Scientist: What stands out in this site is a phenylalanine on one of the target's helices, with leucines, a valine and several glutamines around it. The target is the paired amphipathic helix protein from Cordyceps militaris, possibly just one domain of it. The binder is an antibody Fv, with heavy chain HC and light chain LC.

Target sequence: MEKQLAEETPGPGFDPAALNGPLSFVLDVQKRLESQPETYQSFLASFQEYQKALASPDASKDKHLAALRTKVVSLLQDHPDLSKEFEQYFAPNK

Starting design: VH: EVKLLESGGGLVQPGGSLKLSCAASGFTFDLFYINWVRQAPGKGLEWIGEIDLLTGTTNYTPSLKDKFIISRDNAKNTLYLQMIKVRSEDTALYYCVRQFKVLYQFLSWGQGTLVTVSA VL: QAVVTQESALTTSPGETVTLTCRSSTGAGALGYGANWVQEKPDHLFTGLIGGMSHRVPGVPARFSGSLIGDKAALTITGAQTEDEAIYFCALRYEDYVVFGGGTKLTVL

In silico complex, binder last:
Amino acid sequence: MEKQLAEETPGPGFDPAALNGPLSFVLDVQKRLESQPETYQSFLASFQEYQKALASPDASKDKHLAALRTKVVSLLQDHPDLSKEFEQYFAPNK
Amino acid sequence: EVKLLESGGGLVQPGGSLKLSCAASGFTFDLFYINWVRQAPGKGLEWIGEIDLLTGTTNYTPSLKDKFIISRDNAKNTLYLQMIKVRSEDTALYYCVRQFKVLYQFLSWGQGTLVTVSA
Amino acid sequence: QAVVTQESALTTSPGETVTLTCRSSTGAGALGYGANWVQEKPDHLFTGLIGGMSHRVPGVPARFSGSLIGDKAALTITGAQTEDEAIYFCALRYEDYVVFGGGTKLTVL
Repeated sequence: MEKQLAEETPGPGFDPAALNGPLSFVLDVQKRLESQPETYQSFLASFQEYQKALASPDASKDKHLAALRTKVVSLLQDHPDLSKEFEQYFAPNK
Repeated sequence: EVKLLESGGGLVQPGGSLKLSCAASGFTFDLFYINWVRQAPGKGLEWIGEIDLLTGTTNYTPSLKDKFIISRDNAKNTLYLQMIKVRSEDTALYYCVRQFKVLYQFLSWGQGTLVTVSA
Repeated sequence: QAVVTQESALTTSPGETVTLTCRSSTGAGALGYGANWVQEKPDHLFTGLIGGMSHRVPGVPARFSGSLIGDKAALTITGAQTEDEAIYFCALRYEDYVVFGGGTKLTVL
């Protein structure tokens, strides 16, 4: 086996599923919503609001995650597969 | 392919100025901040600041605010770190780092550019 | 400015589980933006591992996990490998700025 091939290929034990996560989800949403830029920007803003809310002194992760979930599900109501993907990465035990 | 390439490091005298560049490609602007981070010889990491690639908004470590200016040139896909009145403690490797706006993940690091402040 | 505190050094063995911790001088509220973990290997090679407290950066092996334990962020390596010998930095966000911890040197013997 050539050294060049090994350097261009991820090492032994690489799991392609390791590339899936919050970034791949957001990219999926960006592509699906490319004709709806205001909806996409509202979607991104919801995560910024969530993160900012968790920094408050009385933050409750479960309360703010529930609020994020409600907004994301509403913004993605025509895309239930994307809402399911959101739940995969942002479930309460995450 | 995501690429981050810092340049513009080198030797500079105390009190001088230097402008570092970060050539950035392979990703969309609207999802990311670019951060500048440095590591002095034998030391840990120090966060300098960030720029929102969509809006151009910048933030800095408060104690470093007057020492650095982060900017961008949209036409060249290049980010800059302007260093002002450098001192010997500014000798370090300087990195640009791509940060995902969701969850604030540090995703990609450049290789760094060395700044040496010497009389 | 806030201080982010990590163990200075830890030692583990191949196959063992090791946990590194990260604490803010300002208390647990600083953990709300989620912790980042970054690995430094020789030649100043930096690799992002975890962001948002628990979310692996794409391509990072599953043996690395992030969590909240009490008032600390934690990086756990389950089944440590010899190539995991490195310095591990955590970073915490304080709304509009970030502070790195001093780093933990992990030795794998």

Colleague: Numbering runs straight along each chain. That phenylalanine is the target's Phe47, and HC Val102 packs against it. Nearby, HC Phe100 sits on the target's Pro22, Leu23 and Val26, while HC Asp30 hydrogen-bonds to Gln30. Every structure and every verdict on binding here is computed, and nobody has measured any of it.

Scientist: The first candidate has two mutations: HC arginine in place of Tyr104, which packs on the target's Gln51, and LC aspartate in place of Met53, which has no steady contact. Rank it against the starting design: which binds more strongly?

Colleague: The candidate is predicted to be the stronger, so it becomes the incumbent. Arg104 only grazes Gln51, but Asp53 forms a salt bridge with the target's Lys61. Opposite charges attracting there may help, though the two mutations aren't separated.

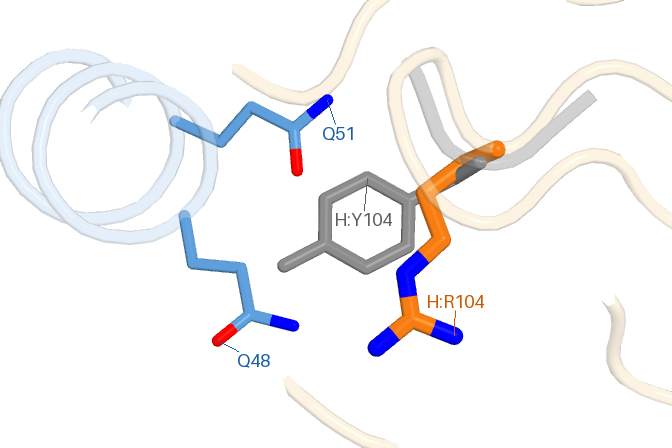
HC arginine in place of Tyr104, with the old side chain in gray, the new one in orange and the target's Gln48 and Gln51 in blue. Each close-up shows one of several predicted models, with close polar atoms joined by dashes; the text counts only contacts that most of the models share.

Scientist: Next, HC glutamine in place of Arg104, which grazes Gln51, together with HC arginine in place of Leu107, which lightly touches the target's Leu23. Does the pair leave binding unchanged?

Colleague: No, predicted binding drops a long way, and the incumbent stays. Yet the contacts look richer: Gln104 hydrogen-bonds to Gln51, and Arg107 packs on Glu7 and Leu23, pairs with Glu8 and hydrogen-bonds to Asn20. The binder also shifts, and LC Thr47 and Leu49 lose their packing on Gly11 and Pro12. The new contacts don't explain so large a loss.

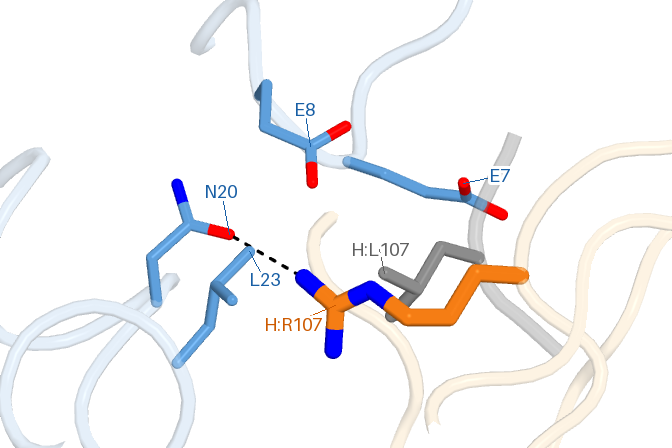
HC arginine in place of Leu107, with the target's Glu7, Glu8, Asn20 and Leu23.

Scientist: Now three mutations. HC valine replaces Leu31, which packs on the target's Val26, Leu27 and Leu44. HC phenylalanine replaces Arg104, at the edge of Gln51. LC glycine replaces His55, which packs on Pro22 and Phe90. Is binding impaired?

Colleague: Yes, it is predicted to be impaired, and the incumbent stands. Val31 keeps Val26 and Leu44 but not Leu27, Phe104 still only brushes Gln51, and Gly55 touches nothing steadily. Lost side-chain bulk at positions 31 and 55 is a plausible cause, but the pose moves too, and no single mutation can be blamed.

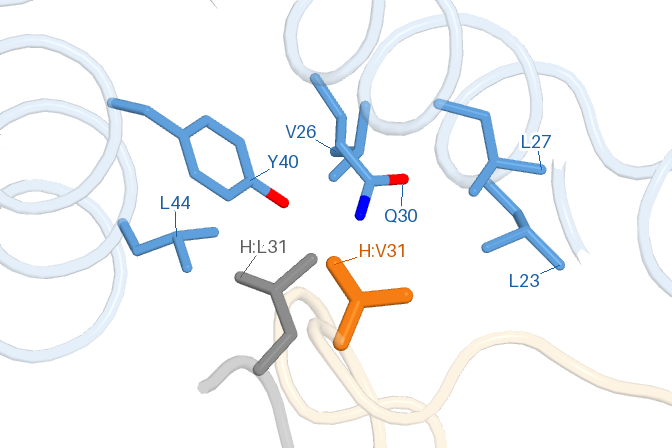
HC valine in place of Leu31, with the target's Leu23, Val26, Leu27, Gln30, Tyr40 and Leu44.

Scientist: A single mutation: HC glutamine in place of Lys101, which lies loosely against the target's Gln48 and Gln51. Rank the candidate against the incumbent.

Colleague: The incumbent is predicted to bind far more strongly, so it stays. Gln101 makes the same loose contacts as the lysine did. The mutation removes a positive charge, but the contacts themselves don't account for the result.

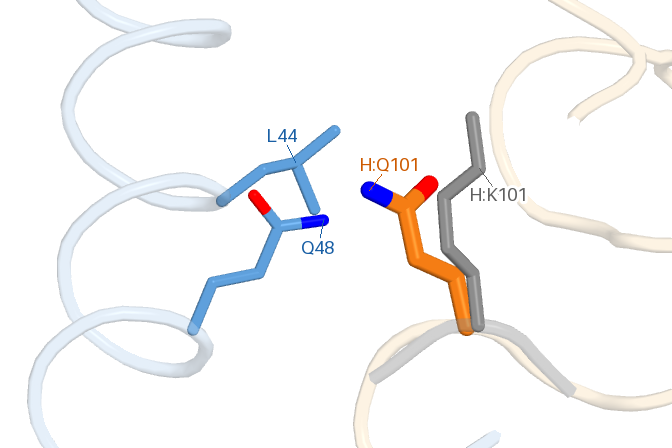
HC glutamine in place of Lys101, with the target's Leu44 and Gln48.

Scientist: Three together again. HC threonine replaces Asp30, which hydrogen-bonds to Gln30. LC valine replaces Tyr33, which packs on Gln51 and Ala55. LC phenylalanine replaces Pro58, which packs on Leu23. Does binding stay unchanged?

Colleague: No, it is expected to go down, and the incumbent is kept. Thr30 loses the hydrogen bond, Val33 has only glancing contacts, and Phe58 moves to Leu19 and Asn20 as the pose shifts. Valine's smaller size may cost packing at position 33, but the three effects can't be untangled.

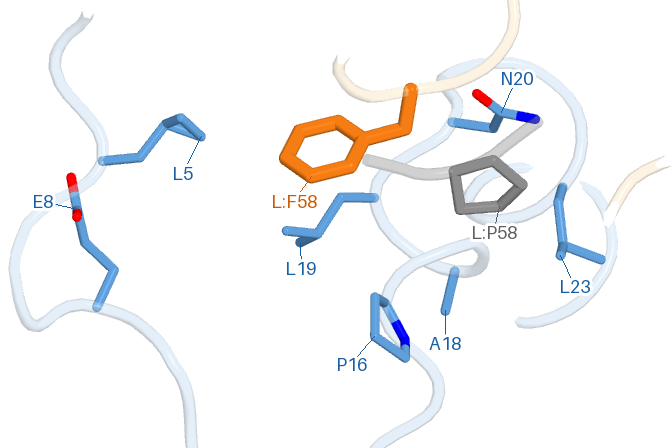
LC phenylalanine in place of Pro58, with the target's Leu5, Glu8, Pro16, Ala18, Leu19, Asn20 and Leu23.

Scientist: Consider HC histidine in place of Arg98, which forms a salt bridge with the target's Glu8. Is binding impaired by that one mutation?

Colleague: Yes, severely, according to the prediction, and the incumbent remains. His98 has no steady contact with the target. Histidine is shorter than arginine and mostly uncharged at neutral pH, so losing the charge pairing with Glu8 is the likely reason.

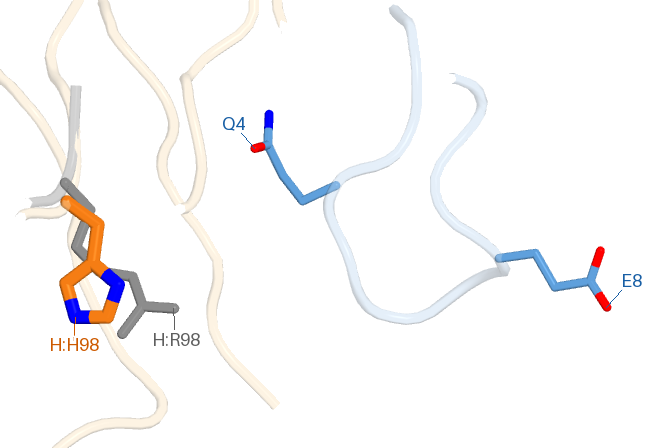
HC histidine in place of Arg98, with the target's Gln4 and Glu8.

Scientist: Two HC mutations now: proline in place of Leu31, on Val26, Leu27 and Leu44, and alanine in place of Val102. That valine packs on Val26 and Phe47, and its backbone hydrogen-bonds to Gln51. Which is stronger, this candidate or the incumbent?

Colleague: The incumbent, by a wide margin in the predictions, so it carries on. The model can't place the candidate reliably, so there are no new contacts to read. Alanine offers less surface to Phe47 and proline restricts the backbone. Either could contribute, and the pair doesn't say which.

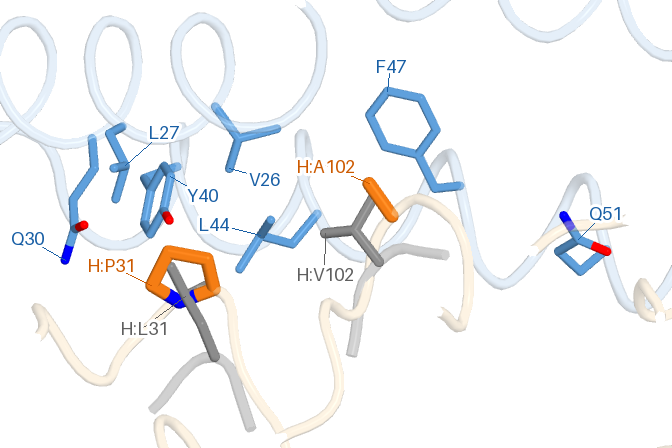
HC proline in place of Leu31 and alanine in place of Val102, with the target's Val26, Leu27, Gln30, Tyr40, Leu44, Phe47 and Gln51.

Scientist: On the light chain, tyrosine in place of Gly32, which just reaches the target's Leu54. Does this leave binding unchanged?

Colleague: No, predicted binding goes up, and the candidate becomes the incumbent. The backbone of Tyr32 hydrogen-bonds to Lys61. Elsewhere, HC Asp30 adds a hydrogen bond to Tyr40, LC Tyr33 packs on Leu54, and LC His55 bonds to the backbone of Tyr89. A large side chain where there was none probably helps fill this edge of the interface.

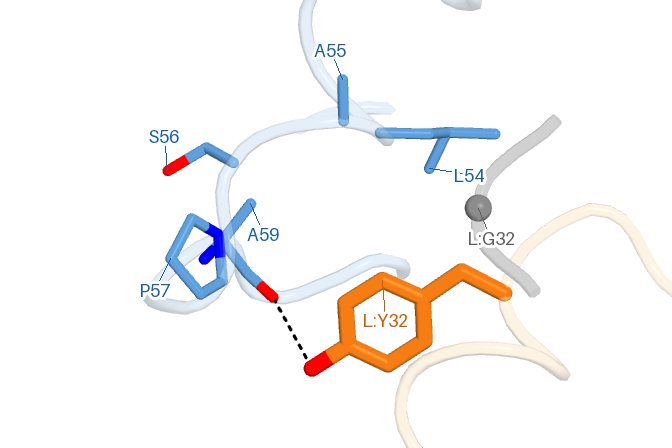
LC tyrosine in place of Gly32, with the target's Leu54, Ala55, Ser56, Pro57 and Ala59.

Scientist: Three HC mutations: tyrosine in place of Asp30, which hydrogen-bonds to Gln30 and Tyr40; leucine in place of Phe32, which packs on Leu23; and tyrosine in place of Phe100, which packs on Pro22, Leu23 and Val26. Is binding impaired?

Colleague: Yes, heavily, by prediction, and the incumbent stays. No trustworthy placement comes out of the model, so the new contacts are unknown. Replacing Asp30 removes a charge, and Tyr100 brings a polar hydroxyl to a greasy patch. The trio leaves the blame shared.

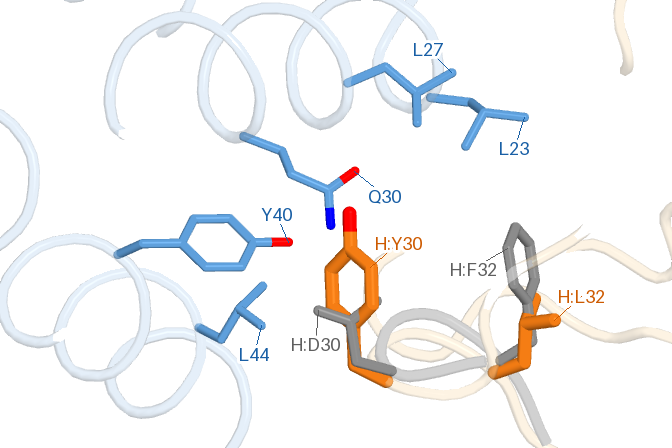
HC tyrosine in place of Asp30 and leucine in place of Phe32, laid onto the earlier design's pose, with the target's Leu23, Leu27, Gln30, Tyr40 and Leu44.

Scientist: Back to HC position 31, alone this time: threonine in place of Leu31, which packs on Val26 and Leu44. How does it rank against the incumbent?

Colleague: The threonine candidate is predicted to be stronger and takes over as the incumbent. Thr31 gives up the greasy packing and hydrogen-bonds to the target's Tyr40. Around it, HC Thr28 bonds to Gln30, HC Tyr33 bonds to Gln48, and Asp30 now packs on Tyr40. A small polar side chain seems to suit the tyrosine and glutamines here.

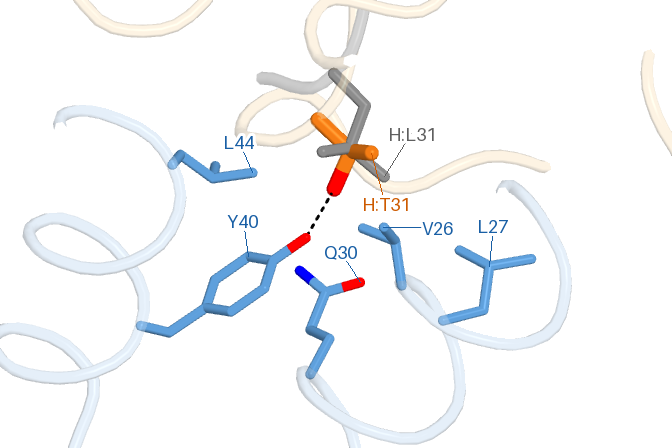
HC threonine in place of Leu31, with the target's Val26, Leu27, Gln30, Tyr40 and Leu44.

Scientist: HC tryptophan in place of Phe100, which packs on Pro22, Leu23 and Val26. Does that leave binding as it was?

Colleague: No, it is predicted to fall sharply, and the incumbent holds. The candidate's pose is too uncertain to yield contacts. Tryptophan is just as greasy in character but bulkier, so the likely problem is room.

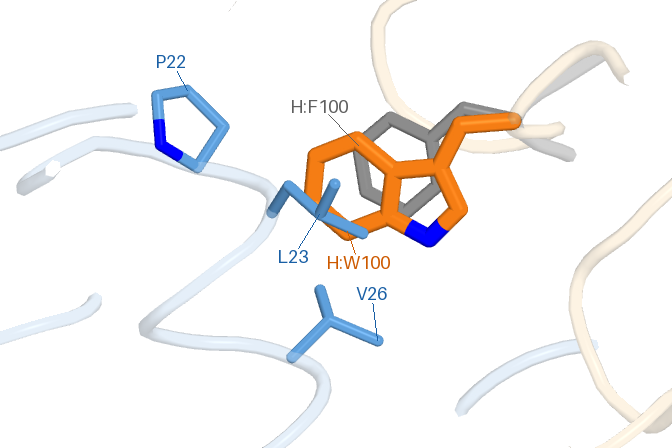
HC tryptophan in place of Phe100, laid onto the earlier design's pose, with the target's Pro22, Leu23 and Val26.

Scientist: Three more: HC proline in place of Tyr33, which hydrogen-bonds to Gln48; HC isoleucine in place of Leu107, just within reach of Leu23; and LC aspartate in place of Glu95, which packs on Ala55. Is binding impaired?

Colleague: Yes, and the predicted loss is large, so the incumbent stays. Again the modelled complex is unreliable. Proline can't supply the tyrosine side chain that bonds to Gln48, which may matter, but the other two mutations remain possible causes.

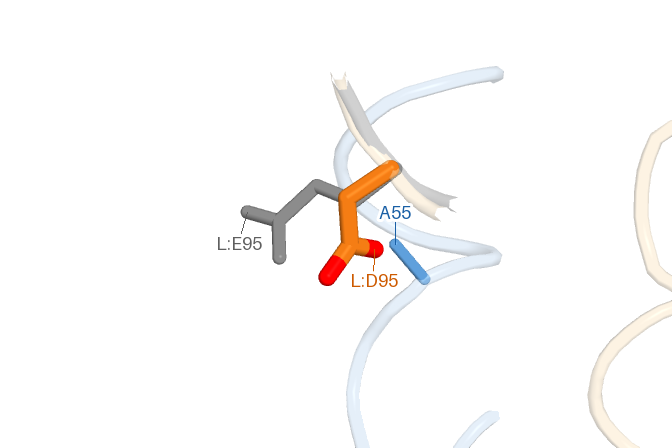
LC aspartate in place of Glu95, laid onto the earlier design's pose, with the target's Ala55.

Scientist: HC glutamine in place of Lys101 again, now in the newer incumbent, where the lysine's backbone hydrogen-bonds to Gln51. Which is stronger?

Colleague: The incumbent is predicted to bind more strongly and is kept, though the gap is smaller than before. Gln101 packs on Leu44 and Gln48, but the backbone bond to Gln51 is gone. That loss, along with the lost positive charge, may outweigh the added packing.

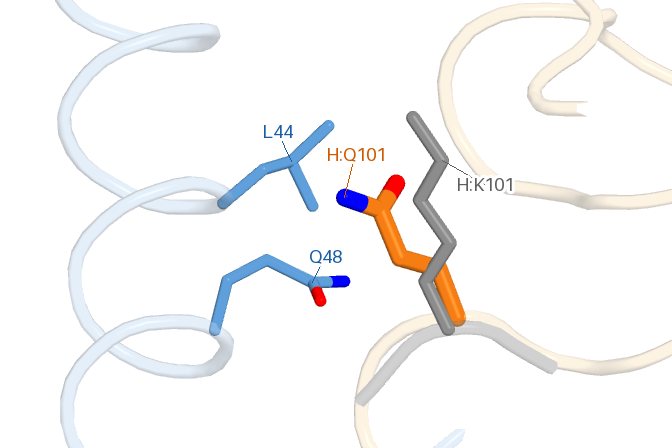
HC glutamine in place of Lys101 in the later incumbent, with the target's Leu44 and Gln48.

Scientist: Now HC glutamine in place of Asp52, which has no steady contact; HC tryptophan in place of Ser108, which skims Glu7; and LC phenylalanine in place of Tyr32, which packs on Ala59. Does binding hold?

Colleague: No, it is predicted to collapse, and the incumbent remains. The model gives no dependable pose. Tryptophan is far larger than serine, so crowding is one possibility, but nothing here isolates it.

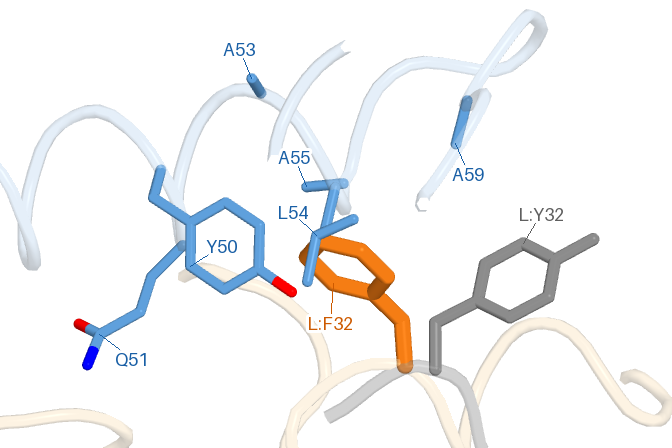
LC phenylalanine in place of Tyr32, laid onto the earlier design's pose, with the target's Tyr50, Gln51, Ala53, Leu54, Ala55 and Ala59.

Scientist: HC tyrosine in place of Leu54, which packs on the target's Gln41. Is binding impaired?

Colleague: No, it is predicted to be about the same, so the incumbent isn't replaced. Tyr54 still packs on Gln41. LC Gln39 gains packing on Pro12 while HC Thr28 loses its bond to Gln30. Both side chains are big enough to cover Gln41, which fits the even result.

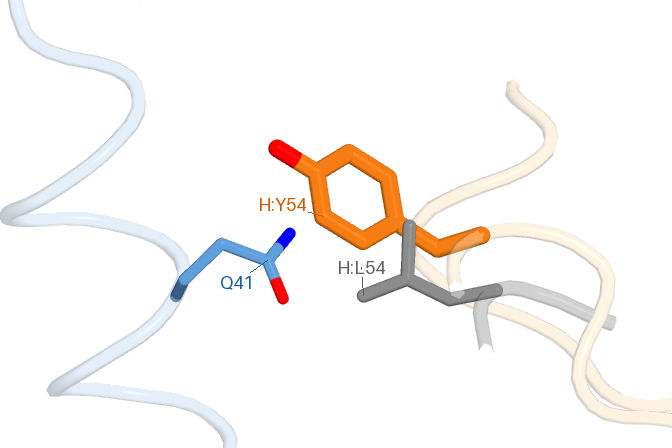
HC tyrosine in place of Leu54, with the target's Gln41.

Scientist: Two on HC: tyrosine in place of Asp30, which packs on Tyr40, and alanine in place of Val102, which packs on Val26, Phe47 and Phe90 and bonds to Gln51 through its backbone. Rank this one.

Colleague: The incumbent is predicted to be much the stronger, and it stays. Tyr30 still packs on Tyr40, but Ala102 keeps only Phe47. Backbone bonds to Gln51 from positions 101 and 102 vanish, as does Arg104's bond to it. Alanine's smaller side chain probably explains the lost packing, though Tyr30 may also contribute to the drop.

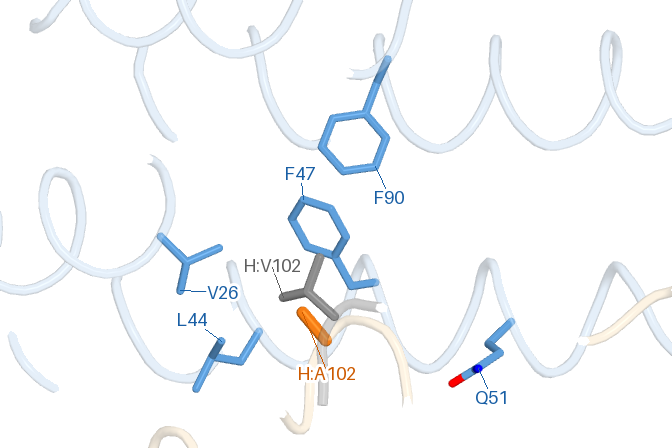
HC alanine in place of Val102, with the target's Val26, Leu44, Phe47, Gln51 and Phe90.

Scientist: Three on LC: leucine in place of Tyr33, which packs on Gln51 and Ala55 and bonds to the backbone of Gln51; asparagine in place of Ser54, which has no steady contact; and valine in place of His55, which packs on Pro22. Is binding unchanged?

Colleague: No, it is predicted to improve, and this candidate becomes the incumbent. Leu33 keeps only the packing on Gln51, Asn54 touches nothing steadily, and Val55 stays on Pro22. Greasy valine may suit the proline better than histidine does, but the contacts don't really explain the gain, and the three aren't separated.

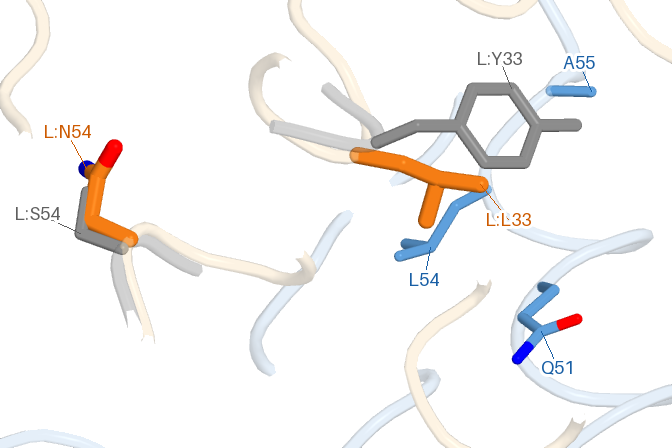
LC leucine in place of Tyr33 and asparagine in place of Ser54, with the target's Gln51, Leu54 and Ala55.

Scientist: LC alanine in place of Val57, which has no steady contact. Is binding impaired?

Colleague: No, it is predicted to be preserved at about the same level, so the incumbent stays. Ala57 grazes Ala18 and Asn20, and the pose shifts enough for LC Arg56 and Pro58 to reach Asn20. Since the valine contributes no steady contact, trimming it plausibly costs little.

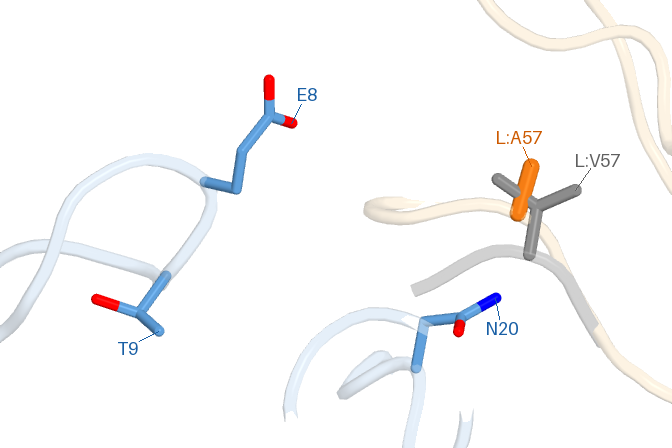
LC alanine in place of Val57, with the target's Glu8, Thr9 and Asn20.

Scientist: Which design is best overall, then?

Colleague: The incumbent with Leu33, Asn54 and Val55 on LC. It also carries HC Thr31 and Arg104 and LC Tyr32 and Asp53, and it is predicted to bind far more strongly than the starting design.

Final design: VH: EVKLLESGGGLVQPGGSLKLSCAASGFTFDTFYINWVRQAPGKGLEWIGEIDLLTGTTNYTPSLKDKFIISRDNAKNTLYLQMIKVRSEDTALYYCVRQFKVLRQFLSWGQGTLVTVSA VL: QAVVTQESALTTSPGETVTLTCRSSTGAGALYLGANWVQEKPDHLFTGLIGGDNVRVPGVPARFSGSLIGDKAALTITGAQTEDEAIYFCALRYEDYVVFGGGTKLTVL

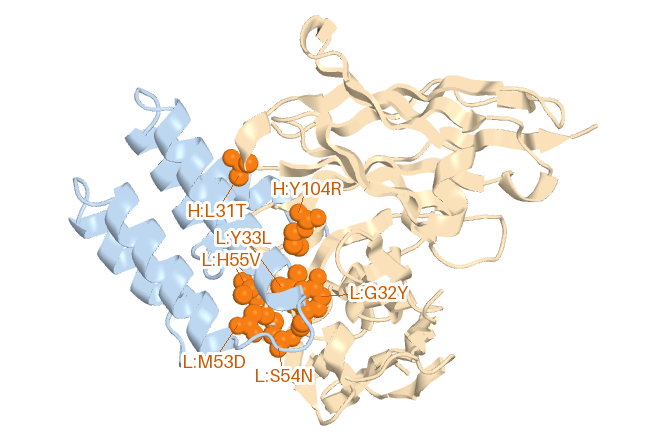
The whole final complex, with the target in pale blue, the binder in pale orange and the side chains that differ from the start as orange spheres.

Scientist: So what does this target want from a binder?

Colleague: The predictions favor a greasy HC center with polar and charged groups around it. HC position 100 wants phenylalanine against Pro22, Leu23 and Val26: tryptophan alone is heavily penalized, and tyrosine fails in a group. HC position 102 favors valine on Val26, Phe47 and Phe90. Alanine does badly there twice, though always with a partner mutation.

Scientist: And the polar positions?

Colleague: At HC 31, threonine facing Tyr40 is favored on its own evidence, while valine and proline lose only in company. Keep HC Asp30 beside it, with the same caution about its replacements. HC Lys101 should stay, since glutamine alone loses in two different incumbents. HC Arg98 should too, because histidine alone costs a great deal and drops the charge pairing with Glu8.

Scientist: What about the light chain?

Colleague: Tyrosine at position 32 is favored by itself, near Leu54 and Ala55. Aspartate at 53 suits Lys61, though it arrives together with HC Arg104. Leucine at 33 and valine at 55 come in one winning group, so their separate worth is open. HC 54 and LC 57 look tolerant of the one change tried at each. The things to avoid are extra bulk at HC 100, losing the positive charge at HC 98 or 101, and judging a mutation by its contact count, because some candidates gain contacts and are still predicted to bind worse.